An antibody Fv against an ArsR-type helix-turn-helix protein

This site posed a problem of mixed chemistry. Its helices set greasy and aromatic side chains among acids, amides and a lysine, with an arginine on the adjoining tail. A binder had to cover the nonpolar patches without stranding the charges beside them.

The target was an HTH arsR-type domain-containing protein: MKTNELQMKIDLSKVDLVTDCLKVLSNPDRLKILCVLVEDELNVQQIEIRTNVSQPTLSQQLTVLRKNKLVSTRREGKQIFYELRDIRVLKIMQTLYDLYCRS

The starting Fv was: VH: QVQLRESGPGLVKPSQTLSLTCTVSGDSVNADFVEWNWIRQRPGRGLEWIGYISWNGIIEYNPSLRSRIAISLETAKNQLSLRLSSVSAADTAIYYCARMPAPLFSRLRESLGTFWGQGTLVTVSS VL: DIQMTQSPSSLSASVGDRVTITCRASHNVDKYLNWYQQKPGKAPKLLIYAASKLQSGVPSRFSGSGSRTDFTLTISSLQPEDFAAYYCQQIGSKVITFGQGTRLEIK

In silico complex, binder last:
Amino acid sequence: MKTNELQMKIDLSKVDLVTDCLKVLSNPDRLKILCVLVEDELNVQQIEIRTNVSQPTLSQQLTVLRKNKLVSTRREGKQIFYELRDIRVLKIMQTLYDLYCRS
Amino acid sequence: QVQLRESGPGLVKPSQTLSLTCTVSGDSVNADFVEWNWIRQRPGRGLEWIGYISWNGIIEYNPSLRSRIAISLETAKNQLSLRLSSVSAADTAIYYCARMPAPLFSRLRESLGTFWGQGTLVTVSS
Amino acid sequence: DIQMTQSPSSLSASVGDRVTITCRASHNVDKYLNWYQQKPGKAPKLLIYAASKLQSGVPSRFSGSGSRTDFTLTISSLQPEDFAAYYCQQIGSKVITFGQGTRLEIK
Repeated sequence: MKTNELQMKIDLSKVDLVTDCLKVLSNPDRLKILCVLVEDELNVQQIEIRTNVSQPTLSQQLTVLRKNKLVSTRREGKQIFYELRDIRVLKIMQTLYDLYCRS
Repeated sequence: QVQLRESGPGLVKPSQTLSLTCTVSGDSVNADFVEWNWIRQRPGRGLEWIGYISWNGIIEYNPSLRSRIAISLETAKNQLSLRLSSVSAADTAIYYCARMPAPLFSRLRESLGTFWGQGTLVTVSS
Repeated sequence: DIQMTQSPSSLSASVGDRVTITCRASHNVDKYLNWYQQKPGKAPKLLIYAASKLQSGVPSRFSGSGSRTDFTLTISSLQPEDFAAYYCQQIGSKVITFGQGTRLEIK
């Protein structure tokens, strides 16, 4: 009876989901791209300028982010704009900023 | 509309603890992506940051005051609190509470907003 | 701590003048720099955030520029209601700091 009073706060069945997210975030170029997209919706040229991640790597990493649904796209004329969509990723990025970048 | 209001004693004796409450209406103290700040202004002086508690539980204090500060949230009462121990005349000031967006979310600033209380004067005197 | 130094400490100007106030950070704060206006007996009011972005409801005669360590607030044509104190605030460090303030007075 008393053994059931201990409540697990962590749902271990979610570990693979969390691990998959962390794998997408752990690439330096993808992390730079996410950092610039936290504040602004940007086209590819703007992302390249602000991250200094050049082609063809930039396109490859944007594809990974889009396929994993961390970013979404919007077409405006001949330009494609990227936006960071995942609220969980936004919370993670702000926390990482607070812990590592605000000194 | 989000509103903040400071309350507490207007007069505190030296060596005692200053205790202030900021009551929040129009939103929850658990709102995401905001920082809950205490800021003071001595008579004729500029603004001095005291500290904050963030939406994700990170607490930071002004290093010059750190040993004397405690900031907390009271979720049940929707309140932000400040305690400042061992006060002296140098702690006489107008005290403000403020809600500010976390730095990375400036594109969301219109929906998050920046809100200040009207301030409350605390005098430290024998 | 990041020290924020404003110039000038006080300034006298006439209605219609162009006014420039500067803020220098001792360390790089990127664009995480705000400008506030404060009138006597009132709480500060946000004017500019992220160094250059105009807060909603703030007149377009206010503008901000700069990045990293050097920042400027400009009032293009001073109005009677603009006579106030002005403060910069950096939020790039976890220890938040304000400039010492600039008092703008009518000439």

Binder residues are marked HC for heavy chain or LC for light chain, numbered sequentially along each; unmarked residues are the target's. Every structure and verdict here was computed, not measured in a lab. Each mutant was built on and compared with the baseline, the best design up to that point.

1. The first mutant changed HC Arg107 to Lys and HC Thr114 to Asp. The arginine lay against Val38 and Glu39 and hydrogen-bonded to the backbone of Leu37, Val38 and Leu84; the threonine had no lasting contact. The pair likely made the binder neither tighter nor looser in the prediction. Lysine kept the packing without the hydrogen bonds, suggesting that those bonds contributed little.

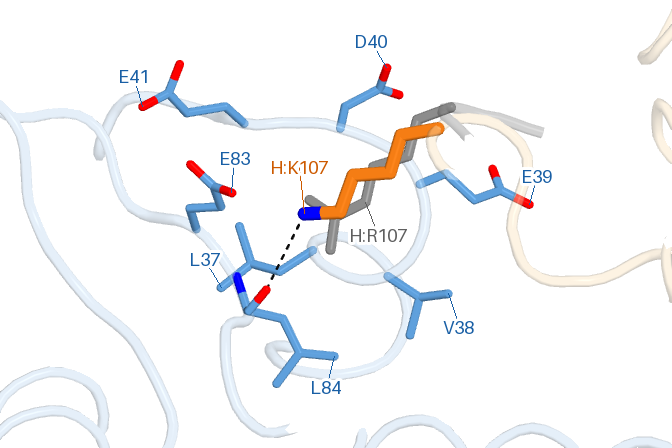
HC Arg107 to Lys near Leu37, Val38, Glu39 and Leu84, with the old side chain gray, the new one orange and target residues blue. The close-ups each come from a single predicted structure, whose polar contacts are dashed; the text follows the consensus of the predictions, so the two can differ.

2. Next came HC Glu35 to Ser and HC Leu104 to Ala. The glutamate formed a salt bridge with Arg102, close to the like-charged Asp98. The leucine touched Val38, Gln94 and Tyr97, its backbone bonded to Gln94. The result was a predicted decline in binding. No reliable pose emerged; losing the salt bridge was a plausible cause, though the substitutions could not be separated.

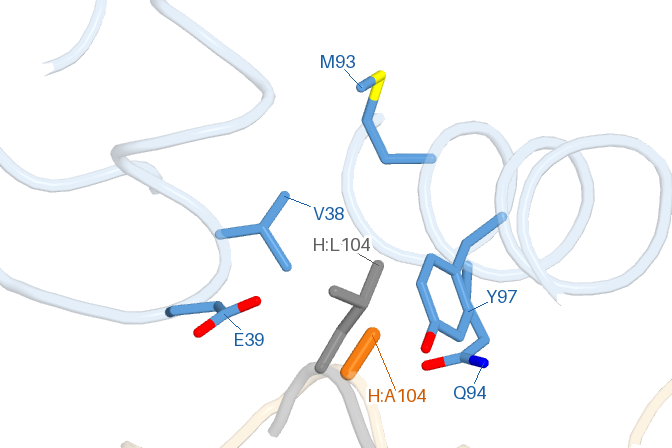
HC Leu104 to Ala beside Val38, Gln94 and Tyr97.

3. This mutant paired HC Glu35 to Asp, at the Arg102 salt bridge, with LC Ile96 to Trp, where isoleucine grazed the same arginine. By the computation, it may well have bound less tightly than the baseline. Its placement was uncertain. Aspartate keeps the charge but perhaps fell short of Arg102, or tryptophan may have crowded the spot.

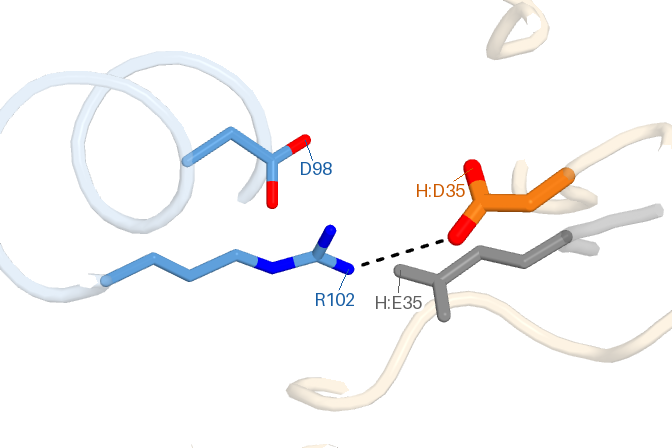
HC Glu35 to Asp with Asp98 and Arg102.

4. HC Pro103 to Asp came with HC Arg107 to Tyr. The proline rested on Tyr97 and Arg102, the arginine on Val38 and Glu39. These substitutions likely made a far looser binder, as modelled. With no dependable pose, I could only infer that an acid suited the aromatic surface poorly, or that the loop needed proline's rigidity.

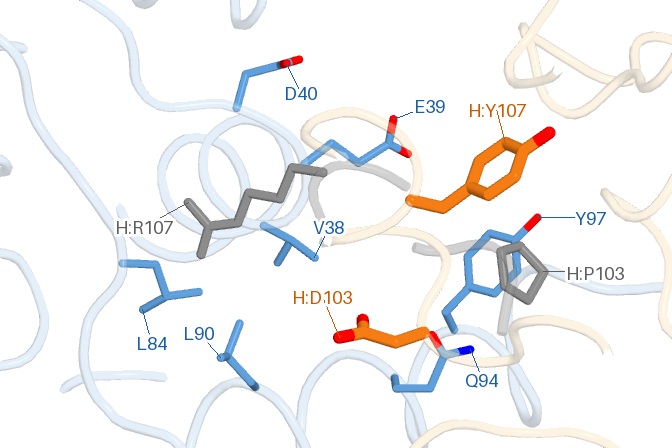
HC Arg107 to Tyr and HC Pro103 to Asp, laid onto the earlier design's pose, near Val38, Glu39, Gln94 and Tyr97.

5. Then came HC Ser106 to Gln and HC Ser111 to Arg. The first serine brushed Glu39, and the second had no regular partner. They brought no shift in predicted binding. Glutamine still only brushed Glu39 and arginine found no partner, while a backbone bond from LC Gly92 to Tyr97 disappeared at little apparent cost.

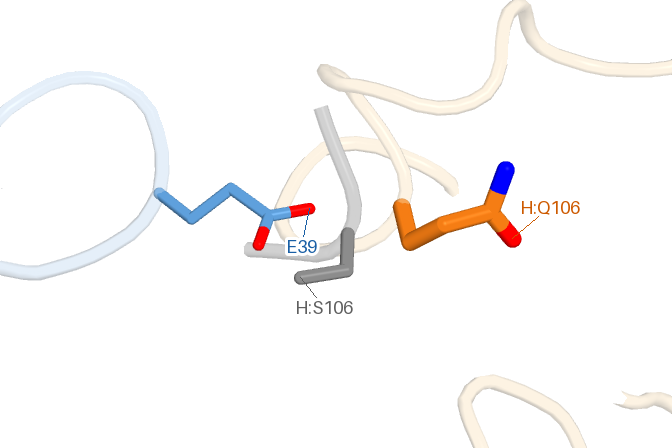
HC Ser106 to Gln beside Glu39.

6. This mutant changed HC Ile58 to Leu, at a contact with Asp98, and HC Arg109 to Gln, where there was no stable contact. The prediction was that it may well have bound more tightly, and it became the baseline. Leucine reached Leu99 as well as Asp98, while glutamine stayed clear of the target. HC Phe33 gained Gln94 and HC Ser106 a backbone bond to Glu39, though LC Tyr32 lost its bond to Glu39. Leucine's different branching possibly improved the fit, but neither substitution was tested alone.

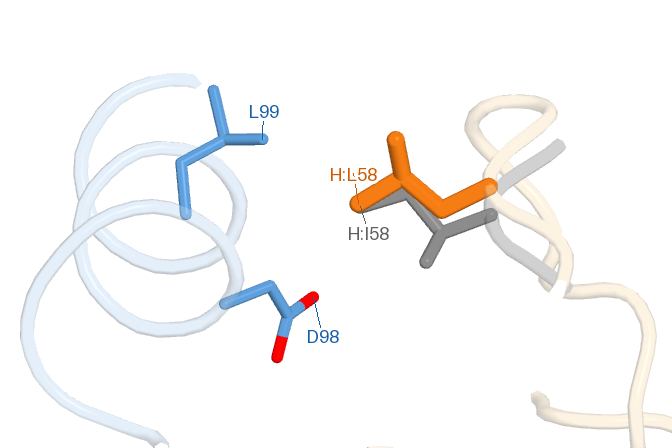
HC Ile58 to Leu with Asp98 and Leu99.

7. HC Leu58 to Tyr was combined with HC Pro103 to Gln, altering the contacts with Asp98 and Leu99, and with Tyr97 and Arg102, respectively. The modelled binder was likely much looser than the baseline. No convincing pose was found. Replacing proline again accompanied a large loss, although the bulkier tyrosine could have contributed.

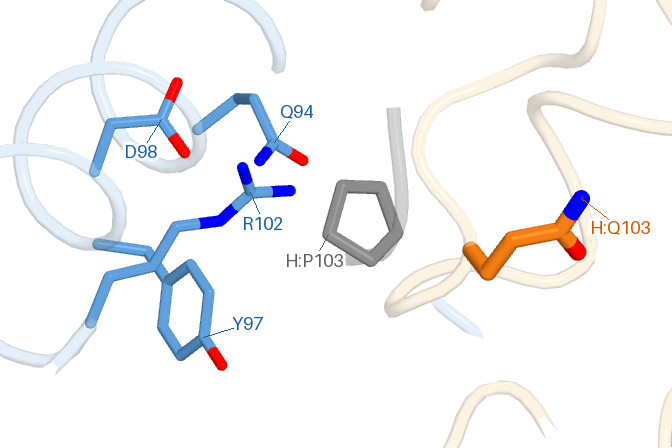
HC Pro103 to Gln among Gln94, Tyr97, Asp98 and Arg102.

8. Here the substitutions were HC Phe33 to Tyr, HC Asn56 to Ile and HC Ser106 to Asn. The phenylalanine covered Ile87, Leu90, Lys91 and Gln94; the asparagine hydrogen-bonded to Thr95, and the serine to Glu39. Computed binding did not shift. Tyrosine kept only Ile87 and Leu90, HC Asn106 had no steady contact, and HC Asp32 lost its salt bridge to Lys91. Isoleucine, however, packed against Lys91, Gln94 and Thr95, and HC Trp55 bonded to Gln94, so gains and losses may have cancelled.

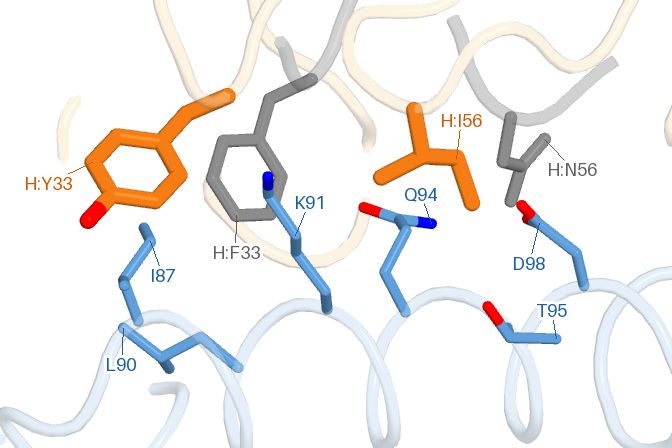
HC Phe33 to Tyr and HC Asn56 to Ile near Ile87, Leu90, Lys91, Gln94 and Thr95.

9. HC Phe105 to Tyr came with LC Ile91 to Val. The ring sat on Val38 and Leu90, and the isoleucine's backbone bonded to Arg102. This mutant may well have bound as tightly as the baseline, by the prediction. Tyrosine kept the packing, added Gln94 and bonded to the backbone of Leu90 and Gln94, perhaps merely repaying the cost of desolvating its hydroxyl. Valine preserved the backbone bond.

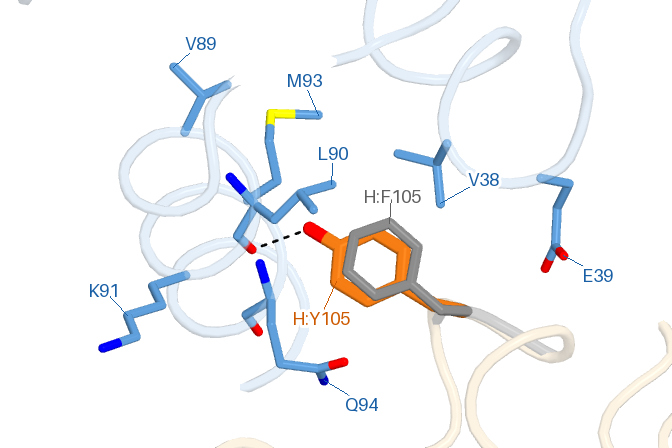
HC Phe105 to Tyr with Val38, Leu90 and Gln94.

10. The next mutant carried HC Pro103 to Trp and LC Lys94 to Gln. The proline lay on Tyr97 and Arg102, while the lysine skimmed Arg102 and Ser103. Together they likely loosened predicted binding a great deal. The pose was again unresolved. Acidic, polar and aromatic replacements had now all fared badly, pointing to proline's compact, constrained ring, though each had a companion substitution.

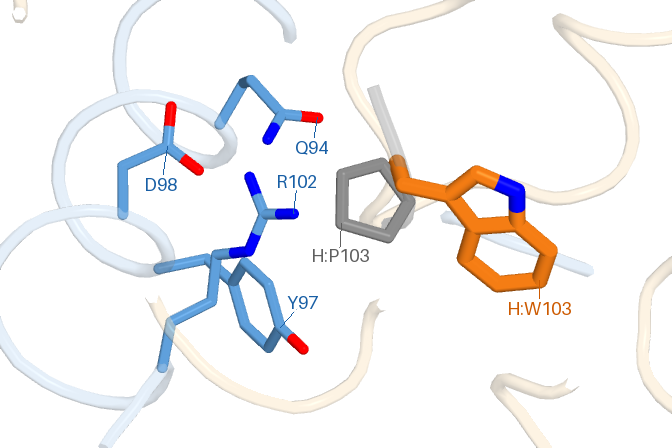
HC Pro103 to Trp near Gln94, Tyr97, Asp98 and Arg102.

11. HC Leu104 to Tyr was joined by LC Ile96 to Trp. In this baseline the leucine touched Met93, Gln94 and Tyr97, with a backbone bond to Gln94; the isoleucine was at the fringe of Arg102. What followed was a steep decline in predicted binding. Tyrosine added Val38 but lost the backbone bond, tryptophan remained peripheral, and LC Ile91 lost its bond to Arg102. The extra bulk probably displaced backbones from their partners.

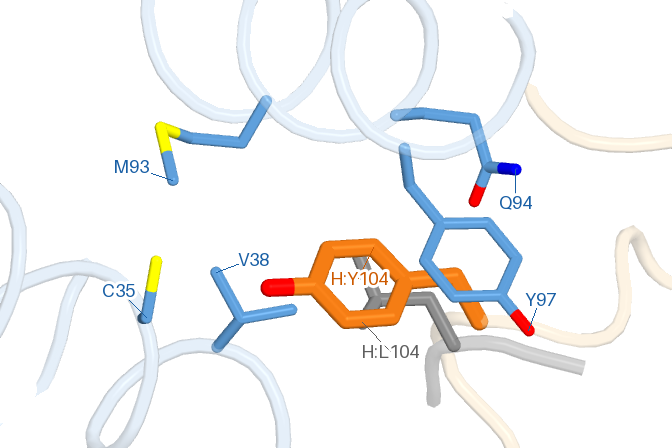
HC Leu104 to Tyr among Val38, Met93, Gln94 and Tyr97.

12. This mutant combined HC Leu104 to Ala, HC Ser106 to Asn and HC Ser111 to Leu. The leucine contacted Met93, Gln94 and Tyr97, HC Ser106 bonded to Glu39, and HC Ser111 had no persistent contact. The computation suggested it may well have bound more tightly, and all three were carried forward. Alanine kept Tyr97 and the backbone bond to Gln94, asparagine kept a backbone bond to Glu39, and HC Leu111 stayed off the target. HC Phe105 gained Cys35, Glu39 and Met93, plausibly because its smaller neighbor made room. This also cast suspicion on HC Glu35 to Ser in the second mutant.

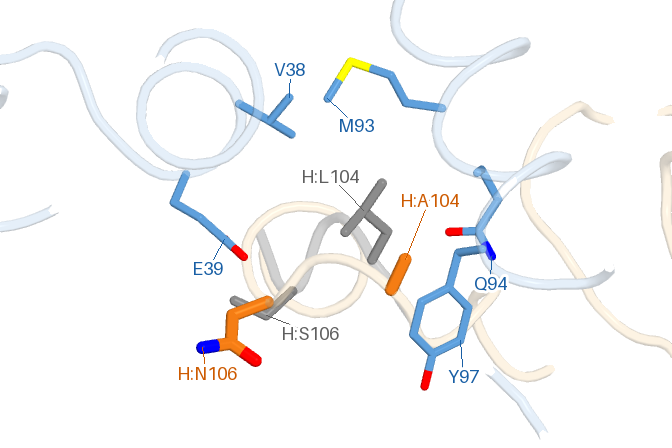
HC Leu104 to Ala and HC Ser106 to Asn near Val38, Glu39, Met93, Gln94 and Tyr97.

13. HC Phe33 to Trp came with HC Tyr52 to Asn. The phenylalanine spanned Ile87, Leu90, Lys91 and Gln94, and the tyrosine hydrogen-bonded to Arg102. The pair likely made a much looser binder in the model. No trustworthy pose remained. Tryptophan may have been too large against the helix, or asparagine too short to reach Arg102.

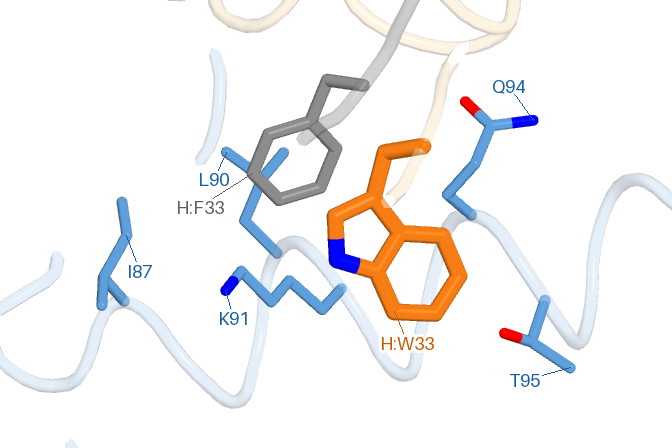
HC Phe33 to Trp with Ile87, Leu90, Lys91 and Gln94.

14. Then came HC Phe33 to Leu, on that same helical patch, and LC Tyr32 to Gly, where the ring leaned on Tyr97. They gave a predicted improvement in binding, and both entered the baseline. Leucine retained Leu90, Lys91 and Gln94 but released Ile87, and glycine made no steady contact. HC Ala104 gained packing on Gln94, while HC Asn56 lost a bond to Asp98. Smaller side chains may have eased the fit, but the contacts alone did not explain the gain.

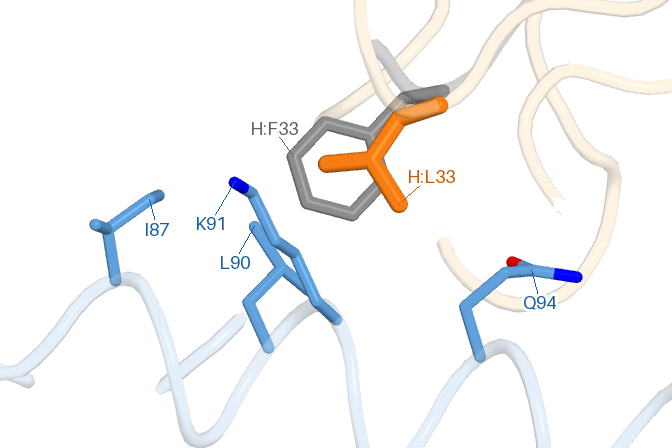
HC Phe33 to Leu beside Ile87, Leu90, Lys91 and Gln94.

15. This mutant changed LC Gly92 to Glu and LC Lys94 to Asn. The glycine grazed Arg102 and Ser103, and the lysine packed on both. It may well have matched the baseline in predicted binding. Glutamate only skimmed Tyr97 and Arg102, forming no salt bridge, and asparagine kept Arg102. HC Tyr52 packed on Arg102 and HC Asn56 regained Asp98, without evident benefit. This edge seemed tolerant.

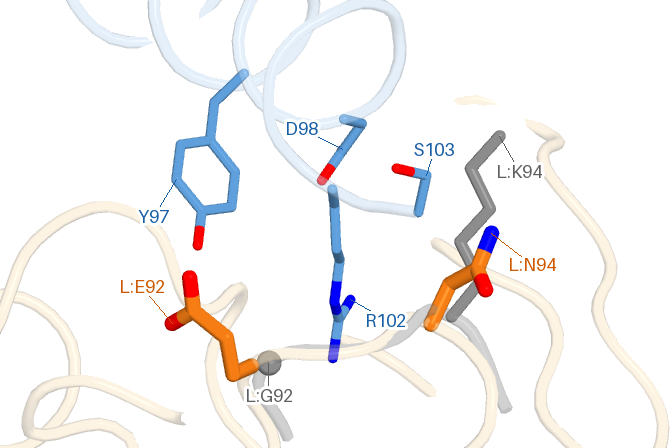
LC Lys94 to Asn and LC Gly92 to Glu near Tyr97, Arg102 and Ser103.

The best design was the fourteenth mutant, predicted to bind far better than the start, with a confidently modelled interface. It carried HC Leu33, Leu58, Ala104, Asn106, Gln109 and Leu111, plus LC Gly32.

Its sequence was: VH: QVQLRESGPGLVKPSQTLSLTCTVSGDSVNADLVEWNWIRQRPGRGLEWIGYISWNGLIEYNPSLRSRIAISLETAKNQLSLRLSSVSAADTAIYYCARMPAPAFNRLQELLGTFWGQGTLVTVSS VL: DIQMTQSPSSLSASVGDRVTITCRASHNVDKGLNWYQQKPGKAPKLLIYAASKLQSGVPSRFSGSGSRTDFTLTISSLQPEDFAAYYCQQIGSKVITFGQGTRLEIK

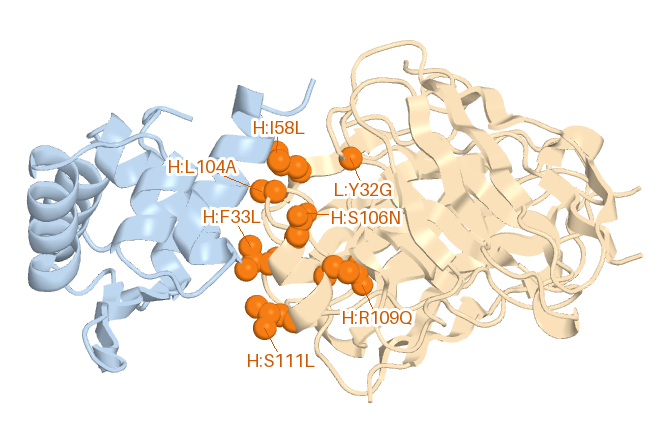
The final complex, with the target pale blue, the binder pale orange and side chains that differ from the start as orange spheres.

So what did this target want? The predictions favored a heavy-chain CDR3 fitted closely to the helices: HC Pro103 against Tyr97 and Arg102, a small HC Ala104 with its backbone bonded to Gln94, and an aromatic ring at HC 105, which in the best design covered Cys35, Val38, Leu90 and Met93. They favored moderate hydrophobes such as leucine at HC 33 and HC 58. Arg102 was best served by HC Glu35, HC Tyr52 and the light-chain CDR3 backbone, while HC Asp32 paired with Lys91, although that bridge seemed replaceable.

The things to avoid were replacing HC Pro103, shortening HC Glu35 or HC Tyr52, and adding bulk such as tryptophan at HC 33 or LC 96, or tyrosine at HC 58 or HC 104. Since substitutions always came in groups, these remained inferences. Overall, the predictions favored close fit and preserved polar anchors over larger side chains.